Student: The target is an IrrE N-terminal-like domain-containing protein from Lactobacillaceae.

Its sequence is: MQEIINSLFNYAFDHDIQVTYTDKLLAKTRSFADIPTRSIVINANEPNQRRLPLIIAHEISHVLQCDINDAKLNFSTALKPHYEQKANVNAIDLLIPFYVEEKELYQINVDEFMELFAIPSSWRDICITEMQKTNIS

The starting minibinder is: MSIIEFLFSILDRLIEIDEKNPSPALEALIDKTMDAIALAAEDNGVERDENGKVVIREADDKPDEKVKKLAEEVKEEFEKILQ

Predicted starting complex, target first:
């Protein structure tokens, strides 16, 4: 788990994204991306710690997908389903390599992937689609 | 309490208020608070050391003057909302 989190932080650094990882927020406070500064703030008090890689990947994806004209979309981006869906897809794409690493094709199971990262069950079709695109097999 | 910890506490309260009674002015203050947190994070951020290892940087005692000013603006605007 921590190795995956560190790899996502390194991915953010490689894309010039600043990372703050804090235990000073209430558990219910969502992690967020700040587009103007190209930074993410990750709430370490997440009630479901297995979901942290998805949360980090999601916030990274917001920074990568928003152009400079969307600077006012920090909080409101979470309120626009179109941007949320794009960030969700890209976040899944970022996580898949960590699951499929060291696995043969017959060992890959979408429900196992989703359970590993506590991915919401409603995202199953996204996971299937993105796993097929990444592996092609 | 450091400036970034103060800003975190303000953010928690603003989001609670916005969930009950959302408004454009409140959401603008949330965005401003998030910007202030991001600017303050240079003193409390995750970094990559010379070997590429991820390290978490502890808070610094010397906040930037720009960060101090922004935190005061956030505080003043927050207090107006509480009236």
């Amino acid at each position: 788990m921590q190795e995956i989190i560190n790899s996502l932080f390194n991915y953010a650094f490689d894309h010039d994204i600043q990372v703050t990882y804090t235990d000073k927020l209430l558990a219910k406070t969502r992690s967020f991306a700040d587009i103007p500064t190209r930074s993410i703030v990750i709430n370490a008090n997440e009630p479901n710690q297995r979901r942290l890689p998805l949360i980090i990947a999601h916030e990274i994806s917001h920074v990568l997908q928003c152009d400079i004209n969307d600077a006012k979309l920090n909080f409101s981006t979470a309120l626009k389903p179109h941007y949320e869906q794009k960030a969700n897809v890209n976040a899944i794409d970022l996580l898949i390599p960590f699951y499929v690493e060291e696995k043969e094709l017959y060992q890959i199971n979408v429900d196992e992937f989703m359970e590993l990262f506590a991915i919401p069950s409603s995202w199953r079709d996204i996971c299937i689609t993105e796993m097929q695109k990444t592996n092609i097999s | 309490m450091s400036i970034i910890e103060f800003l975190f506490s303000i953010l928690d309260r603003l989001i609670e208020i916005d969930e009950k009674n959302p408004s454009p002015a409140l959401e603008a203050l949330i965005d401003k608070t998030m910007d202030a947190i991001a600017l303050a994070a240079e003193d409390n951020g995750v970094e990559r050391d010379e070997n590429g290892k991820v390290v978490i940087r502890e808070a610094d005692d010397k906040p930037d003057e720009k960060v101090k000013k922004l935190a005061e603006e956030v505080k003043e605007e927050f207090e107006k909302i509480l009236q």

Tutor: Every structure and every effect on binding discussed here is a computed prediction rather than a measurement.

Student: Does A38Y confer improved recognition of the target?

Tutor: No, predicted recognition worsens greatly. Ala38, in the binder's second helix, rests against target Asp34 and Thr37. With tyrosine there, the binder cannot be placed reliably, so the new contacts are unknown. The ring probably needs more room than this spot offers.

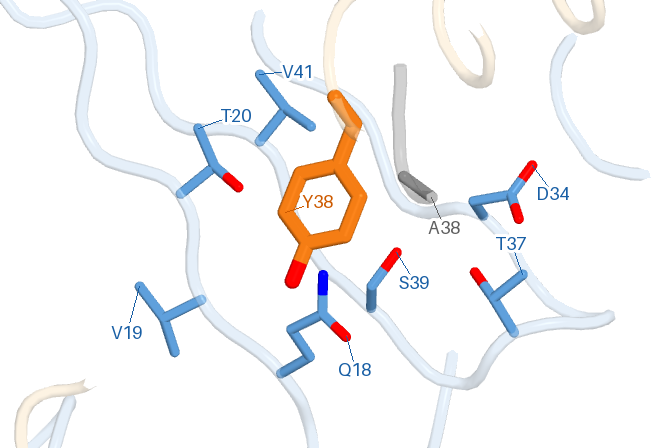
A38Y laid onto the parent's pose near target Asp34 and Thr37, with the old side chain gray, the new one orange and target residues blue. The close-ups each come from a single predicted structure, whose polar contacts are dashed; the text goes by what most predictions agree on, which may be fewer bonds.

Student: Is the I30M design worse at binding than the parent sequence?

Tutor: Yes, it is predicted to be worse. Ile30 in the second helix touches target Phe75, whereas methionine meets Ser76. The binder shifts, and its Phe8 leaves target Thr22, Lys24 and Leu25, so the cost may come from disturbing the first helix's contacts.

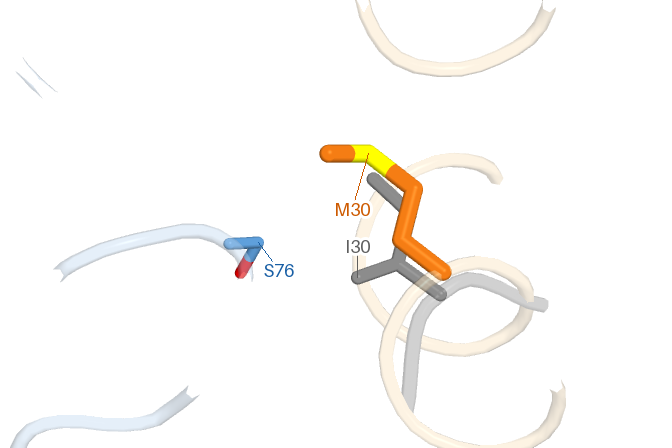
I30M beside target Ser76, with the old binder laid onto the new pose.

Student: How do you rate N44G as a modification to the binder?

Tutor: Most likely beneficial, by the prediction. The binder's loop residue Asn44 has no stable contact, and glycine only grazes target Val19. Elsewhere, binder Glu19 gains a salt bridge to target Lys28. Glycine may let the loop bend more comfortably. N44G joins the parent sequence.

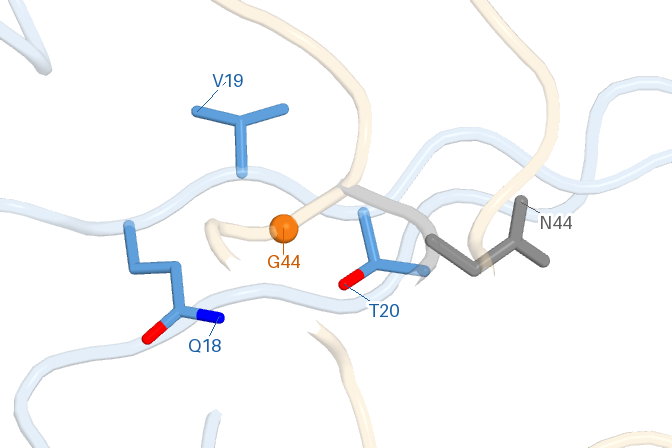
N44G near target Gln18, Val19 and Thr20, with the old binder laid onto the new pose.

Student: What does E47S do to complex formation?

Tutor: Complex formation is predicted to be disfavoured. At this position in the binder's first strand, glutamate and serine both just brush target Phe13, so the contacts do not explain the decline.

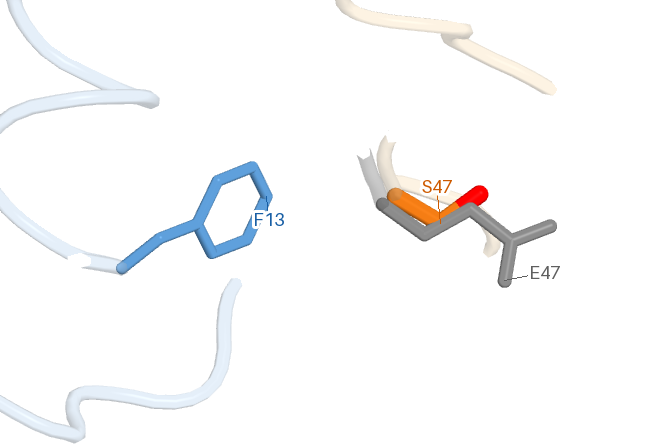
E47S beside target Phe13.

Student: Does G44D+V54N improve recognition of the target?

Tutor: No, modelled recognition worsens sharply. In the binder's loop, Asp44 gains a backbone hydrogen bond with target Tyr21, a hydrogen bond to Thr22 and a salt bridge with Lys24. In the second strand, Asn54 keeps valine's contacts with target Asn6 and Phe9 and bonds to Asn10. However, binder Val46 loses target Tyr21. The added polar bonds may not repay poorer hydrophobic packing, though neither substitution can be blamed alone.

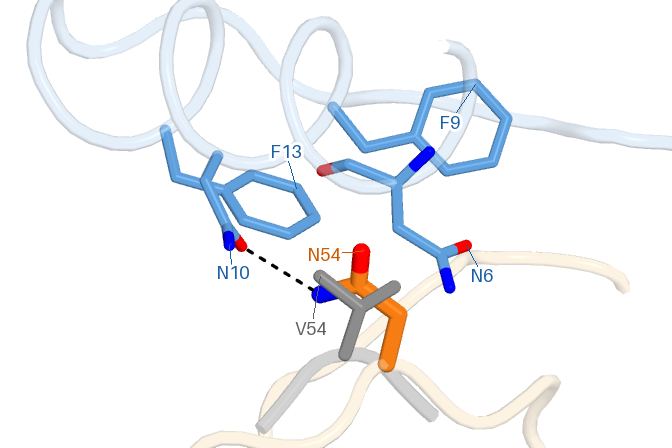
V54N among target Asn6, Phe9, Asn10 and Phe13.

Student: Is the V54D design a worse binder than the parent sequence?

Tutor: Yes, far worse in the prediction. Valine lies against target Asn6 and Phe9, while aspartate hardly reaches them, and binder Glu19 loses its salt bridge to target Lys28. Together with the asparagine design, this suggests that the target's Phe9 ring prefers a nonpolar neighbour.

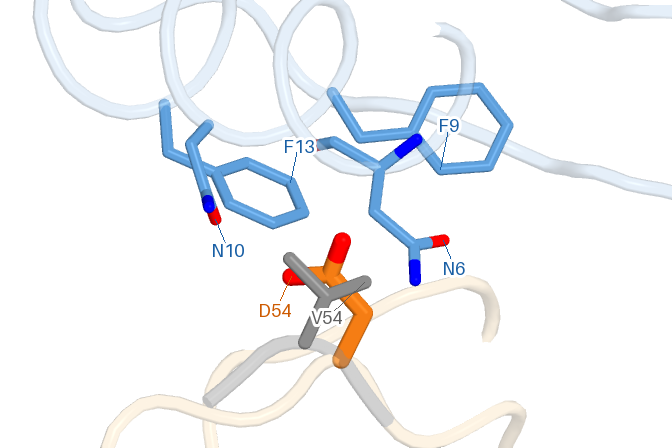
V54D among target Asn6, Phe9, Asn10 and Phe13.

Student: How would you rate D12N+I30F?

Tutor: The prediction makes it very harmful. Asp12, in the binder's first helix, touches target Leu25 and Leu26 and hydrogen-bonds to the Leu26 backbone and Thr29. Asn12 holds none of these, and binder Phe30 loses isoleucine's contact with target Phe75. A carboxylate may accept those hydrogen bonds better than an amide, but the two substitutions' effects cannot be separated.

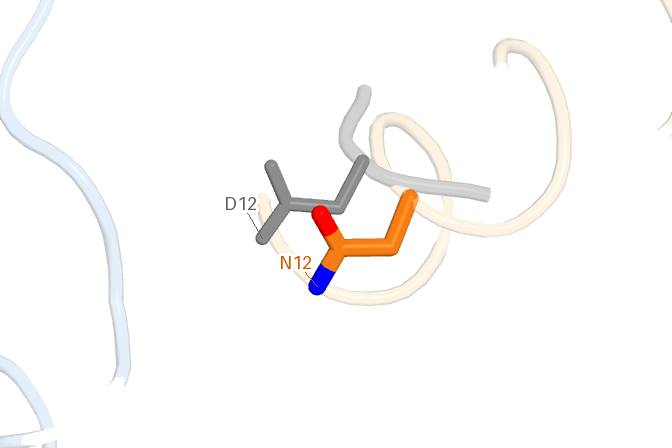
D12N with the old binder laid onto the new pose and no target residue close enough to draw.

Student: What is the outlook for complex formation with D31W?

Tutor: It is predicted to be essentially unaffected. Asp31, in the binder's second helix, touches target Asn74 and Phe75 and bonds to the backbone of Phe75 and Ser76. Tryptophan makes no lasting contact, and binder Ile30 also leaves that patch, which suggests these contacts are dispensable. The parent sequence keeps Asp31.

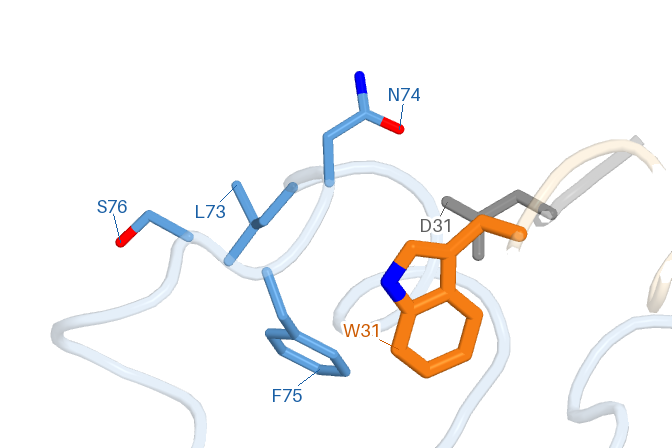
D31W near target Asn74, Phe75 and Ser76.

Student: Does D31V confer better recognition?

Tutor: No, recognition is expected to be much worse. Valine still touches target Phe75 but loses aspartate's hydrogen bonds. Tryptophan loses those too without penalty, so they cannot explain the result. One possibility is that valine, which branches close to the backbone, suits the helix poorly.

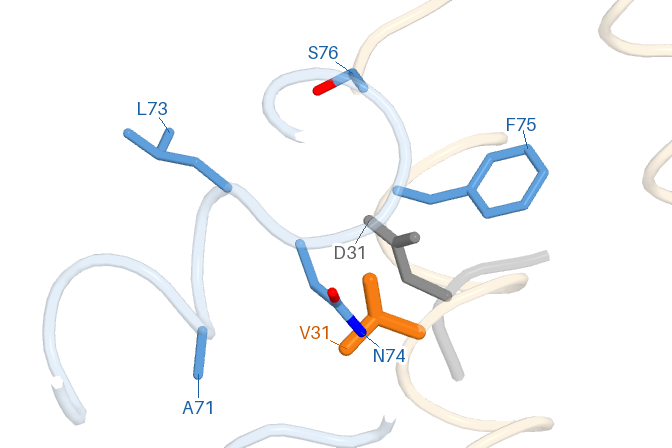
D31V near target Leu73, Asn74, Phe75 and Ser76.

Student: Is V46A worse at binding than the parent sequence?

Tutor: Yes, predicted binding is far worse. Val46, in the binder's first strand, nestles among target Phe9, Phe13, Val19 and Tyr21. Alanine keeps the backbone hydrogen bond with Val19 but no longer reaches Phe13 or Tyr21. Strand pairing apparently needs the support of a side chain that fills this hydrophobic site.

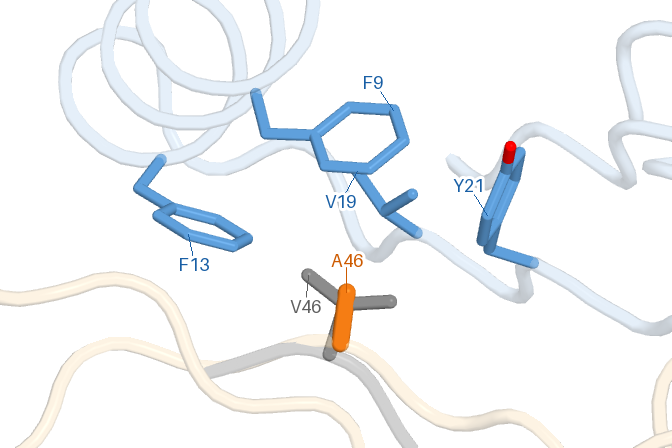
V46A among target Phe9, Phe13, Val19 and Tyr21.

Student: How does E5M rate as a modification?

Tutor: Strongly harmful, as modelled. Glu5 in the binder's first helix only skims target Lys24. Methionine lies against it, while binder Asp31 loses contacts with target Asn74 and Phae75's backbone. Removing a negative charge near lysine may matter, but the contacts do not clearly explain so large a drop.

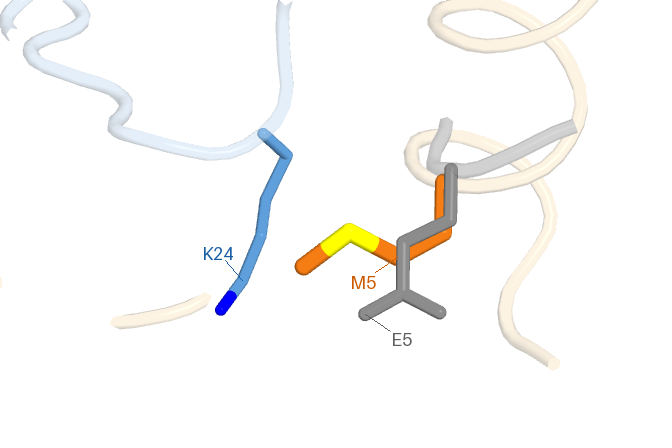
E5M beside target Lys24.

Student: What do you expect of M34Q+K53E for complex formation?

Tutor: Complex formation is predicted to be favoured. Met34 in the binder's second helix touches target Phe32 and Phe75, and glutamine keeps only Phe32. Binder Ile30 and Asp31 also lose contacts around Phe75, while binder Ile37 gains target Val41 and binder Arg48 bonds to target Asn10. Position 53, in the second strand, has no steady contact before or after. Either substitution could be responsible, and both enter the parent sequence.

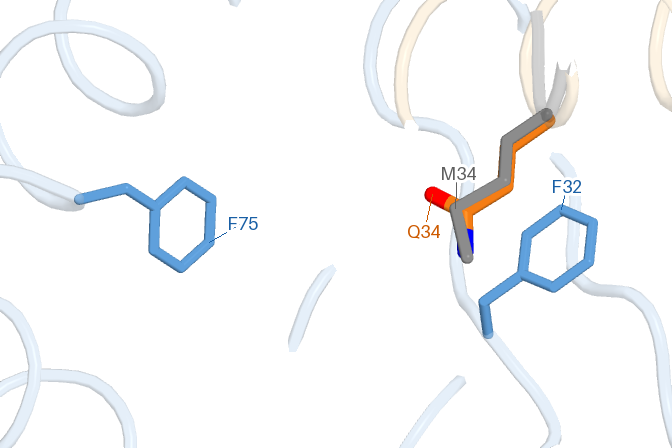
M34Q near target Phe32 and Phe75.

Student: Does A41S improve recognition?

Tutor: No, predicted recognition worsens. The binder's loop residue Ala41 sits against target Thr20, and serine keeps that contact and adds a hydrogen bond. The bond may not repay the cost of taking the hydroxyl out of water.

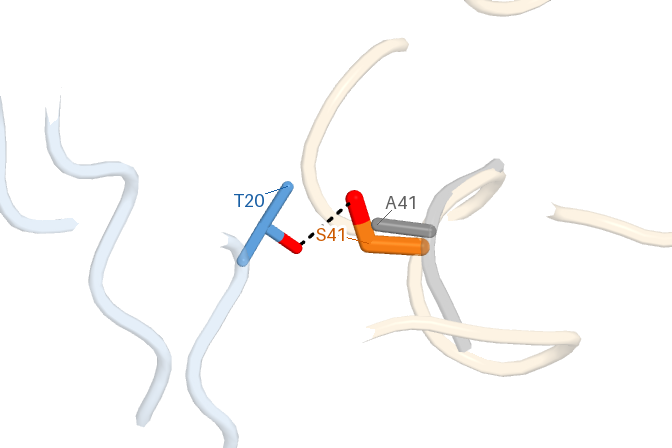
A41S beside target Thr20.

Student: Does the Q34V design bind less well than the parent sequence?

Tutor: Yes, much less well in the prediction. Valine adds target Asp34 and Phe75 to glutamine's contact with Phe32, but the binder shifts and its Phe8 leaves target Thr22 and Lys24. The extra local packing seems to come at the expense of the first helix's placement.

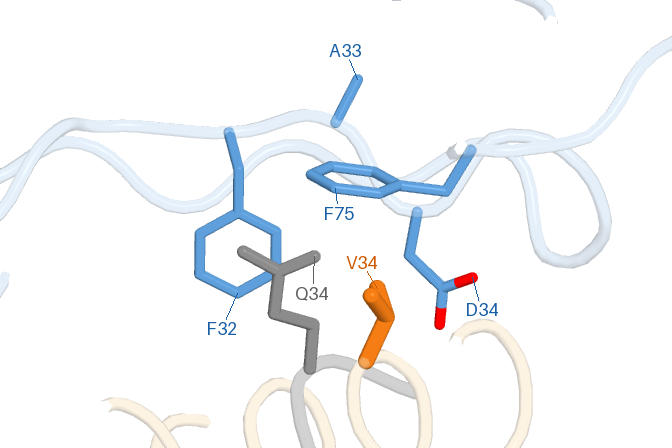
Q34V near target Phe32, Ala33, Asp34 and Phe75.

Student: How do you rate F8L+Q34L?

Tutor: It is expected to be very harmful. Phe8 in the binder's first helix spans target Thr22, Lys24 and Leu25, whereas leucine meets Thr29 instead. Binder Leu34 touches target Phe75 as well as Phe32, the pose moves, and binder Asp12 loses its bond to the target's Leu26 backbone. Losing the ring, changing position 34, or both may unseat the helix.

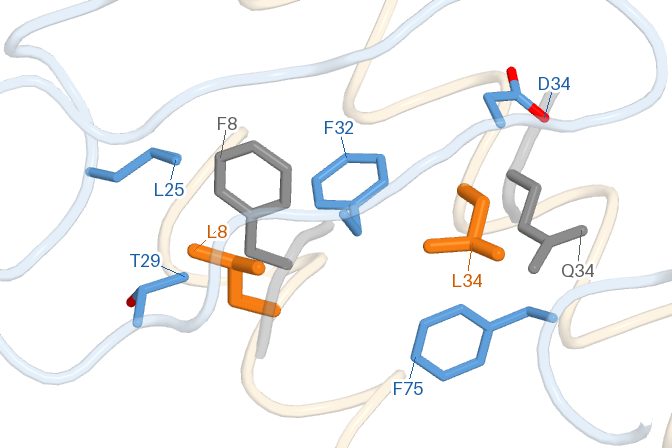
F8L+Q34L near target Leu25, Thr29, Phe32 and Phe75, with the old binder laid onto the new pose.

Student: How does E42L+R48T affect complex formation?

Tutor: It is predicted to be disfavoured. Arg48 in the binder's first strand bonds to target Asn10, lies against Phe13 and forms a salt bridge with Asp14. The short, neutral threonine only grazes the first two. Binder loop position 42 scarcely touches the target either way, so losing arginine is the likelier cause, though it is not isolated.

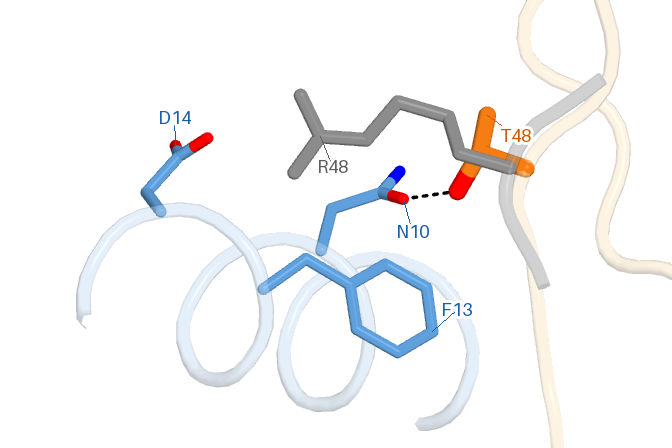
R48T near target Asn10, Phe13 and Asp14.

Student: Does E47S, made on the current parent sequence, improve recognition?

Tutor: Yes, predicted recognition improves. Serine, like glutamate, only brushes target Phe13, but binder Gly44 gains a backbone hydrogen bond to target Thr20, binder Ile56 meets target Phe9, and binder Glu58 bonds to target Thr22. Binder Arg48 loses its bond to target Asn10. The same substitution is unfavourable without M34Q+K53E, so its effect seems indirect and dependent on context. It is carried forward.

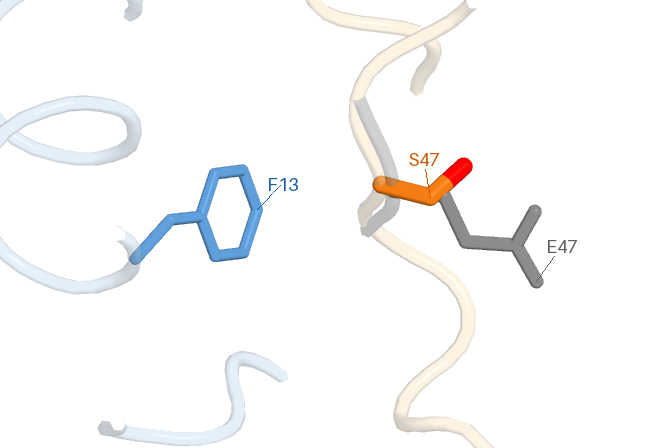
E47S beside target Phe13.

Student: Is S2N+A59I worse at binding than that new parent sequence?

Tutor: Yes, it is predicted to be worse. Both positions lie in binder loops, and position 2 has no steady contact either way. Ile59 presses on target Thr20, which alanine hardly touches, while binder Gly44 and Glu58 lose their bonds to target Thr20 and Thr22. The larger side chain may crowd that strand, though its effect is not isolated.

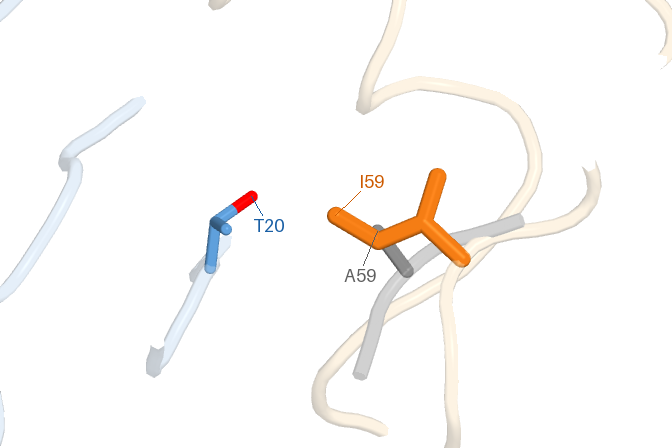
A59I beside target Thr20.

Student: Which design is best overall?

Tutor: The one carrying M34Q+N44G+E47S+K53E, which has a confidently modelled interface and is predicted to bind far better than the start.

Its sequence is: MSIIEFLFSILDRLIEIDEKNPSPALEALIDKTQDAIALAAEDGGVSRDENGEVVIREADDKPDEKVKKLAEEVKEEFEKILQ

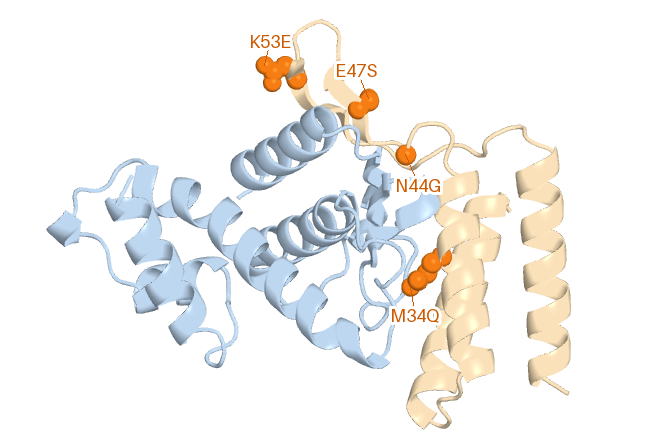
The whole final complex, with the target pale blue, the binder pale orange and the side chains that differ from the start as orange spheres.

Student: What does this target want from a binder?

Tutor: The predictions favour a strand paired with target Val19, with nonpolar binder residues Val46, Val54 and Ile56 covering the aromatic patch around target Phe9. Beside them, a long, positive side chain, binder Arg48, reaches target Asp14.

On the binder's first helix, they favour aromatic Phe8 against target Thr22, Lys24 and Leu25, Asp12 bonding to target Leu26 and Thr29, and Glu19 paired with target Lys28. On the second, Gln34 and Ile37 meet target Phe32. Small residues suit binder positions 38, 41 and 44, and Ser47 helps in the design that has Gln34 and Glu53.

They argue against bulk at binder position 38, a smaller side chain at 46, polar residues at 54, valine at 31 or 34, methionine at 5, and substitutions that displace Phe8. Extra hydrogen bonds or more contact with target Phe75 do not by themselves improve predicted binding.